Minibinder variants against a Bacillota PTS EIIB type-4 domain-containing protein

The starting design was an 83-residue helical minibinder, modelled with its third and fourth helices lying against a PTS EIIB type-4 domain-containing protein from Bacillota. All structures and outcomes here were computed, and none was checked by experiment.

Target sequence: MIKVLRVDDRLLHGQVAQSWTSFYHIDKIFIINDEVENDEFSKVTLNLAKPKNVELLFYELAACRDALLDALENDDRVMVIVENFSDAWQLHEILPTIHSINVGGYRNKSDKEAIVLNRFVILRKEDIEICQRLMNKGVKLEIRQIPAEKEQLIDLSEVRHGTG

Starting design: GPSAKEYVEMIKKEYEKKKGEMTPEQRKVMEAVLALAEGYAKKDTAHRRRVLRQLLDVVKAGVITLEELEALAALGEKVAASE

Co-folded model of the target and the binder:
């Protein structure tokens, strides 16, 4: 079972890891990220952030399909984390039955066309376009750092579309 | 935000504050991890800044077991050998 798909530009960190894993009783965390999968130092530092009773697994985007499809069907409770909306879009194409994506911290590079949604989330133009595509597919995008917070829904209906 | 090298300096500063609370074995392994982090920081990318920030948070928390430190050092040796 996939309990949550989260976008977080820090991937997995301290209190966030503990809160989400406790709330959903997570058995496994999937980090889907090409740079992490190809960097053993990164994997070890992320393992230091994981809760003790949770397995941390790493996949490249191109190699994650079978693991995601298996996670849908087995009894393990899975949290999936990606660093950005481009990766979240690719995962949604594999898992079109996912109707909700959690947005954690996302303060990548800001630019002149960026929209500040709150102190944790800044969307650049390309992020806005991807978020709009996800919402057009019926996906709820909600901002929460931890499960106990009230959901802040991303609503981009009044934002001007990009060219084309 | 801090560069990769700036994160390494922050990690060293936190280590110096906590060094006296560590065993000689923990210090030896931590110093090996710091040397690996220095080499790692030579390439300043968003990915590497994230990794070094994570390491800084771990050191600040002050709850690194010898087993966890040895895992870092062992995997860092594999990375050094492949570069």

Binder helix 3 supplied most of the interface. Its H47, V51, Q54 and V58 followed a mostly helical stretch of the target from E35 to L48, while its R50, R53 and D57 gathered around target R10 in a neighbouring loop. From helix 4, binder E68, L72 and L75 covered target V44 and L48, and from helix 2, binder Y40 reached target D39 and F41. Each design was made from, and compared with, the best one so far, called the reference.

Design 1. After Q54R+V79I, the predicted affinity for the target was far lower. Binder Q54, on helix 3, had rested against target T45, and binder V79, on helix 4, had only grazed target F41. The variant could not be placed reliably on the target, so there were no new contacts to inspect. A long, positive arginine may have been hard to accommodate near target R10, but its effect could not be separated from that of V79I. The starting design remained the reference.

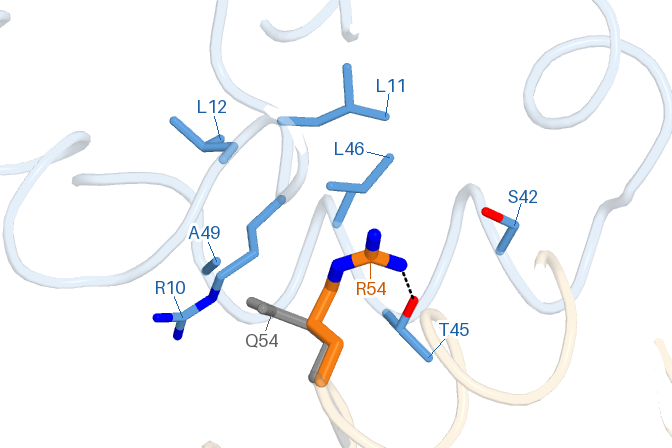
Binder Q54R near target R10, T45 and L46, with the old side chain in gray, the new one in orange and target residues in blue. Each close-up shows one of several predicted models, with close polar atoms joined by dashes; the discussion ignores those that don't recur across predictions.

Design 2. With R50F+L55H, modelled affinity worsened sharply. Both mutations lay on helix 3, where binder R50 had lain against target R10 and L11 and formed a salt bridge with target E83, and binder L55 had just reached target F41. No dependable bound arrangement emerged. Phenylalanine cannot form that salt bridge, and histidine puts a polar ring where a hydrophobic side chain had been, so either could have contributed. Neither was kept.

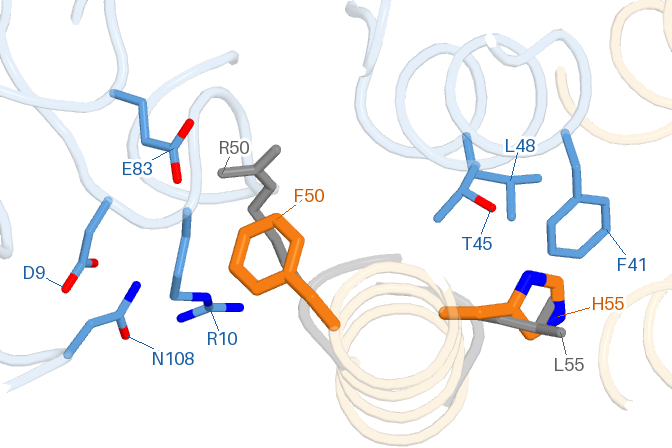
Binder R50F+L55H, with target residues including R10, F41, T45 and E83.

Design 3. Y40P+L75F was evaluated for its effect on binding, and the prediction was strongly unfavorable. Binder Y40 had hydrogen-bonded to target D39 and leaned on target F41, while binder L75 had covered target V44. How the variant would sit was left uncertain. Proline lacks both the tyrosine hydroxyl and the backbone NH that a helix uses for hydrogen bonding, so it may have disturbed helix 2. The bulkier phenylalanine could also have crowded helix 4, and the pair was dropped.

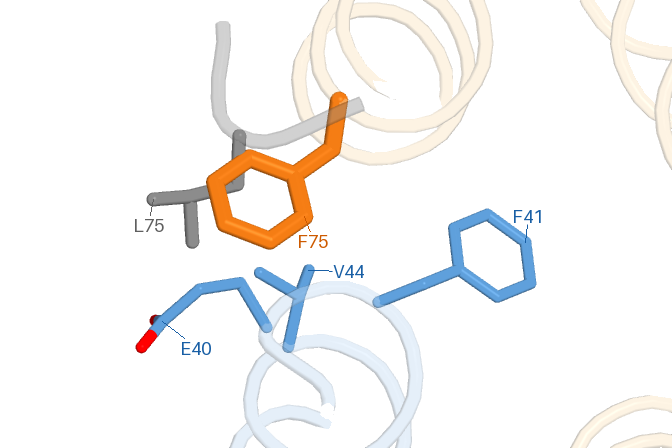
Binder L75F beside target E40, F41 and V44.

Design 4. Upon A71Y, the complex was predicted to form less readily. On helix 4, binder A71 had hardly reached target V44, whereas the tyrosine lay against it. Helix 3 contacts changed too: binder V51 and Q54 both lost target T45, and Q54 instead met target L46 and hydrogen-bonded to the backbone of target R10. The large ring may have gained its local contact by shifting the binder's fit at the centre of the site. The reference kept its alanine.

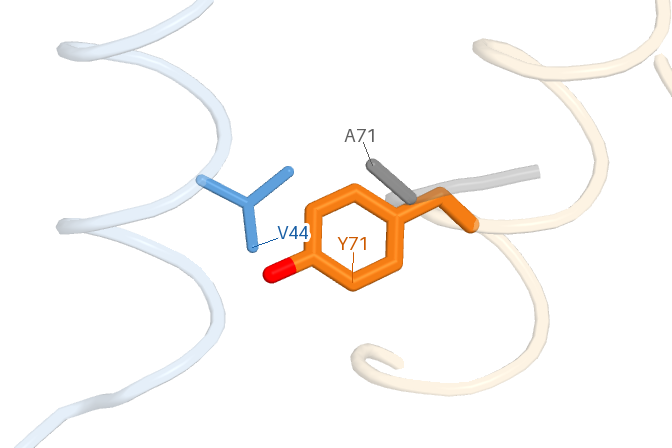
Binder A71Y next to target V44.

Design 5. After H47Y+A71I, the computed affinity was lower. Binder H47, on helix 3, had touched target E35 and V36 and hydrogen-bonded to target D39. Tyrosine preserved those interactions and added hydrogen bonds to target S42 and the backbone of target E35. Binder I71 settled against target V44, and binder V79 against target F41. These added contacts did not explain the loss. A preference for a small residue at binder position 71 would fit both this design and design 4, although H47Y might also have been costly. Both mutations were left behind.

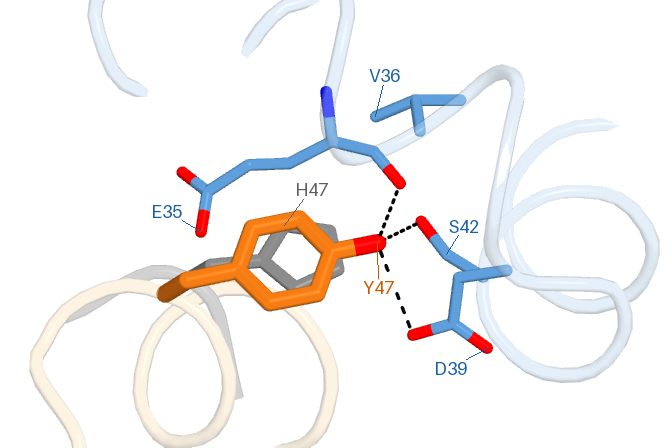
Binder H47Y among target E35, V36, D39 and S42.

Design 6. With V51T, predicted affinity improved greatly. Binder V51, on helix 3, had sat against target F41, S42 and T45. Threonine retained those contacts and added a hydrogen bond to target S42. Nearby, binder H47 came to rest against target D39, and binder R50 gained a hydrogen bond to the backbone of target D9. Threonine has nearly the shape of valine, with a hydroxyl in place of a methyl, so it probably gave the serine a polar partner without disturbing the fit. This design became the reference.

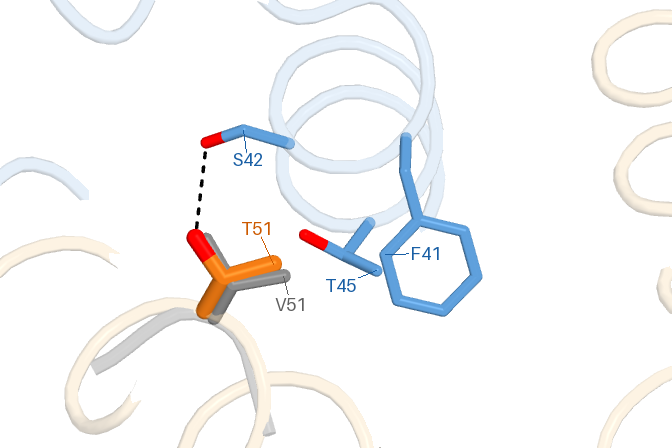
Binder V51T with target F41, S42 and T45.

Design 7. Q54T+D57E was assessed for binding, and the computed call was favorable. Both helix 3 positions kept their partners: binder T54 lay on target T45 as the glutamine had, and binder E57 maintained the salt bridge to target R10. Elsewhere, binder V58 picked up target A49 and binder L75 picked up target F41. The shorter side chain at position 54 may have let the helices seat more closely, but neither mutation was tested alone. Both were carried into the new reference.

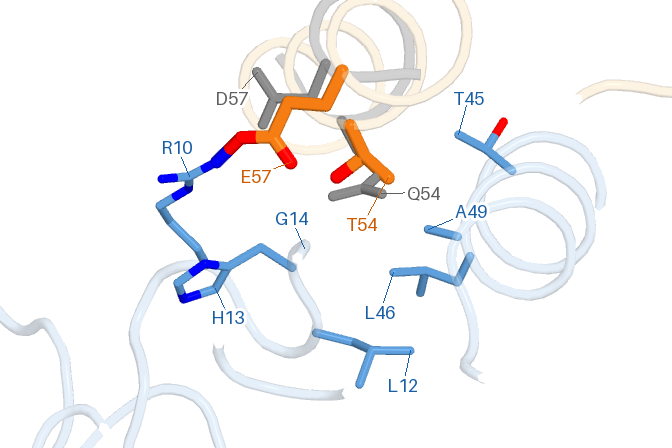
Binder Q54T+D57E, with target residues including R10, T45, L46 and A49.

Design 8. Upon A37L, the complex was expected to form about as readily as before. Binder A37, on helix 2, had been at the edge of contact with target F41, and leucine reached far enough to lie against the ring. Although an aliphatic side chain suits an aromatic surface, the extra contact brought no clear benefit, perhaps because other binder residues already covered much of that ring. The mutation was not retained.

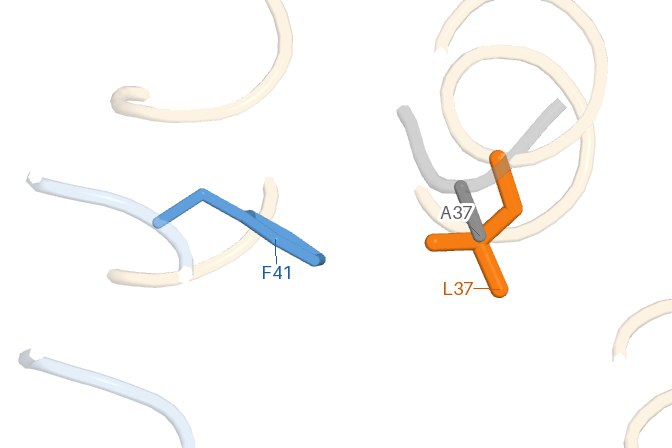
Binder A37L beside target F41.

Design 9. After R53M, the modelled affinity was about the same. Binder R53, on helix 3, had lain against target R10, bringing like charges close together. Methionine kept the contact without the charge, while binder L75 lost its contact with target F41. Any relief of repulsion was apparently small or offset by other changes, and the reference stayed as it was.

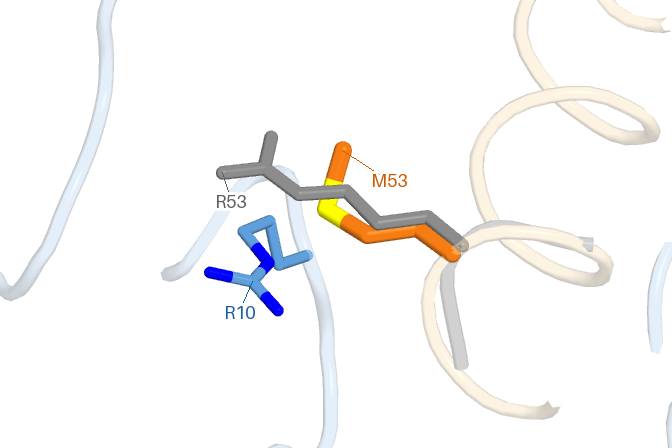
Binder R53M next to target R10.

Design 10. With R50T+T51H, computed affinity worsened. The short threonine at binder position 50 still touched target R10, but gave up the salt bridge to target E83, the backbone hydrogen bond to target D9 and the contact with target L11. Binder H51 hydrogen-bonded to target T45 instead of S42 and reached target L46. Binder L52 gained target F41 and binder T54 bonded to target R10, while binder H47 no longer rested against target D39. The new interactions seemingly failed to replace the old ones, though the cost could not be assigned to either mutation. Neither was adopted.

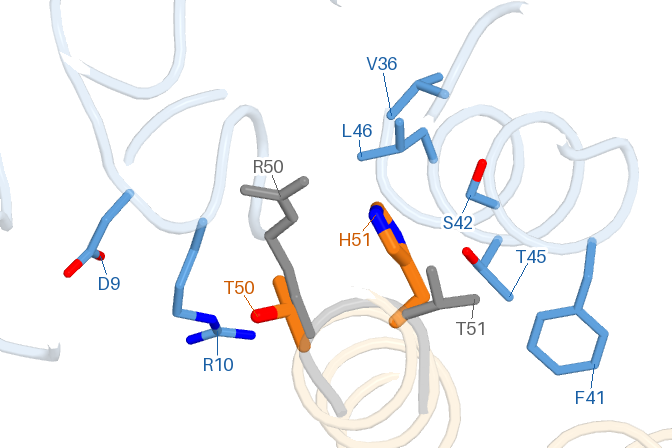
Binder R50T+T51H, with target residues including D9, R10, F41, S42 and T45.

Design 11. H47K+L55H was evaluated, and its predicted effect on binding was strongly unfavorable. In the reference, binder H47 had fitted against target E35, V36 and D39 and hydrogen-bonded to that aspartate, while binder L55 had lightly brushed target F41 and T45. The variant had no trustworthy placement. Lysine might seem suited to an acidic patch, but it cannot reproduce the shape of a histidine ring. L55H had also featured in the large loss of design 2, which made it suspect without isolating it. The reference was unchanged.

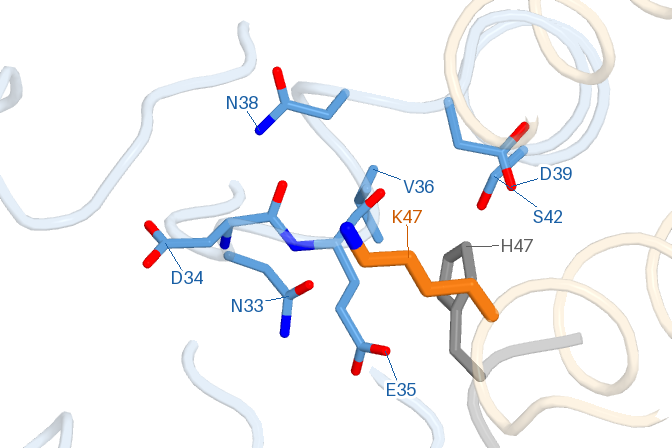
Binder H47K laid onto the earlier design's pose, near target E35, V36, D39 and S42.

Design 12. Upon I64L, the complex was predicted to form more readily. Binder position 64 lay in a loop and made no persistent contact with the target as either residue, so the contacts offered no explanation. Leucine branches farther from the backbone than isoleucine and may have better suited the loop or the binder's own packing. The mutation was carried forward in the new reference.

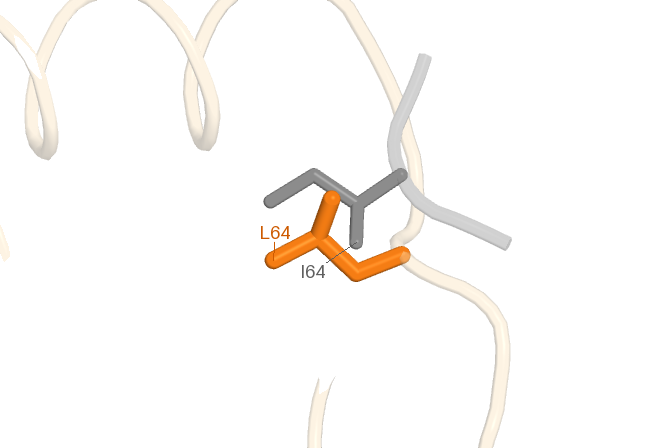
Binder I64L, with no target residue near enough to be drawn.

Design 13. After R50K, the expected affinity was lower. Lysine preserved the salt bridge with target E83 and the hydrogen bond to the backbone of target D9, but lost the arginine's close fit against target R10 and L11. Binder H47 also lost its packing against target D39. This single mutation suggested that positive charge was only part of what the site required, and that arginine's reach and flat guanidinium group mattered too. The reference kept R50.

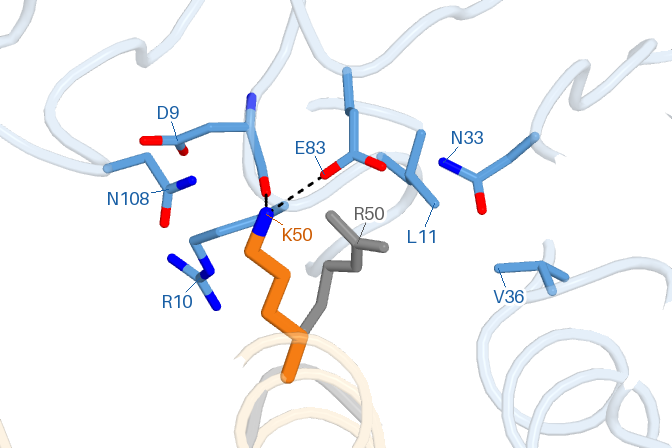
Binder R50K, with target residues including D9, R10, L11 and E83.

Design 14. With R53E+T54V, predicted affinity was roughly maintained. Binder E53 turned the like-charge pairing with target R10 into a salt bridge. Binder V54 covered target T45 and L46 just as the similarly shaped threonine had, and binder L55 gained contact with target T45. Neither the new charge pair nor the threonine hydroxyl seemed decisive, although opposing effects could have cancelled. The pair was not taken forward.

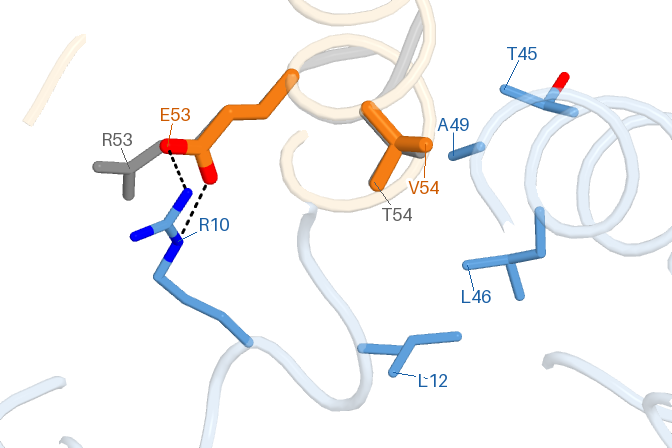
Binder R53E+T54V near target R10, T45 and L46.

Design 15. E57D+L75A was assessed for binding, and the prediction was favorable. Binder position 57 returned to aspartate and kept its salt bridge with target R10. On helix 4, binder A75 still touched target E40, F41 and V44 despite its smaller size, while binder K78 gained target E40 and binder L55 gained target F41. Trimming the leucine may have let helix 4 approach more closely, but the gain could be credited only to the pair. This design became the reference.

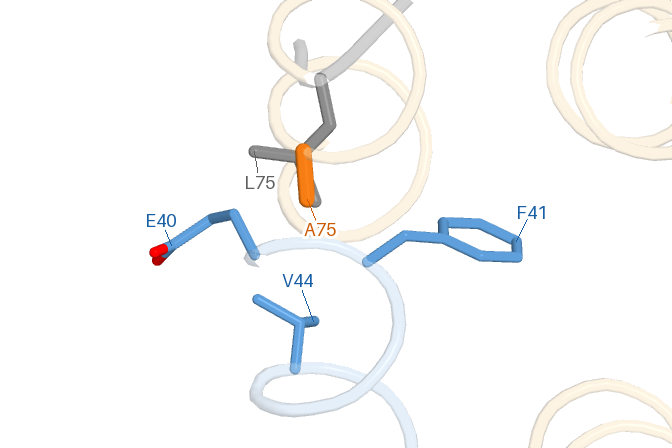
Binder L75A facing target E40, F41 and V44.

Design 16. Upon R53E+G76L, the modelled complex formed about as readily as the reference. Binder E53 again replaced the like-charge contact with a salt bridge to target R10. On helix 4, binder G76 had scarcely met target F41, whereas leucine lay against it. Binder L52 also gained that ring, but binder V79 lost it, so the packing may have been more rearranged than improved. Neither mutation was kept.

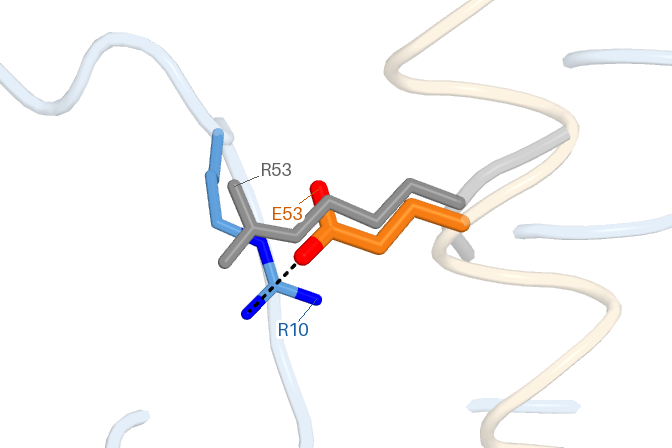
Binder R53E beside target R10.

The best design overall was design 15, which was predicted to bind far better than the start and had a confidently modelled interface. It carried V51T+Q54T+I64L+L75A, with binder position 57 back at its starting aspartate.

Final design: GPSAKEYVEMIKKEYEKKKGEMTPEQRKVMEAVLALAEGYAKKDTAHRRRTLRTLLDVVKAGVLTLEELEALAAAGEKVAASE

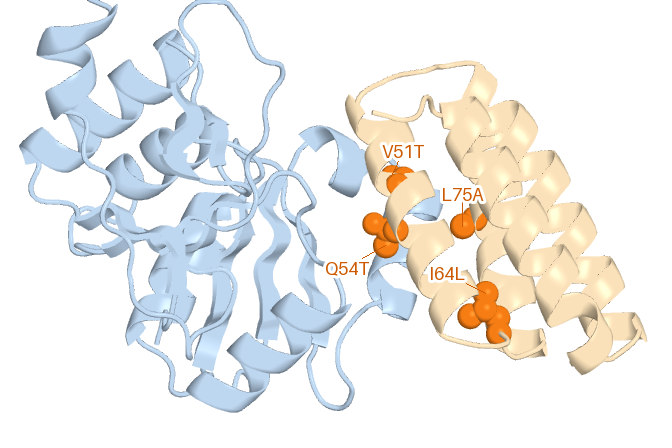
The whole final complex, with the target in pale blue, the binder in pale orange and side chains that differ from the start as orange spheres.

The predictions favored an interface carried by binder helix 3, with the clearest evidence at positions 50 and 51. Arginine at 50 combined a salt bridge to target E83 with a close fit along the target loop from D9 to L11. Threonine at 51 offered a compact side chain against target F41 and a hydroxyl for target S42. Paired mutations supported a small branched residue at binder position 54, over target T45, and alanine at 75, against target E40, F41 and V44. Either acid at binder position 57 paired with target R10, and leucine was preferred to isoleucine in the binder loop at 64.

The best design also retained binder Y40 and H47 as hydrogen-bond partners of target D39, and hydrophobic binder L55, V58, L72 and V79 over the patch around target F41, V44 and L48, though none of these was varied alone. Changing the charge at binder position 53, or adding leucine at 37 or 76, brought no clear predicted gain. The predictions argued against shortening binder R50 or enlarging A71. Less certainly, because these came only in pairs, they disfavored proline at binder position 40, replacement of H47, histidine at 51 or 55, arginine at 54 and phenylalanine at 75.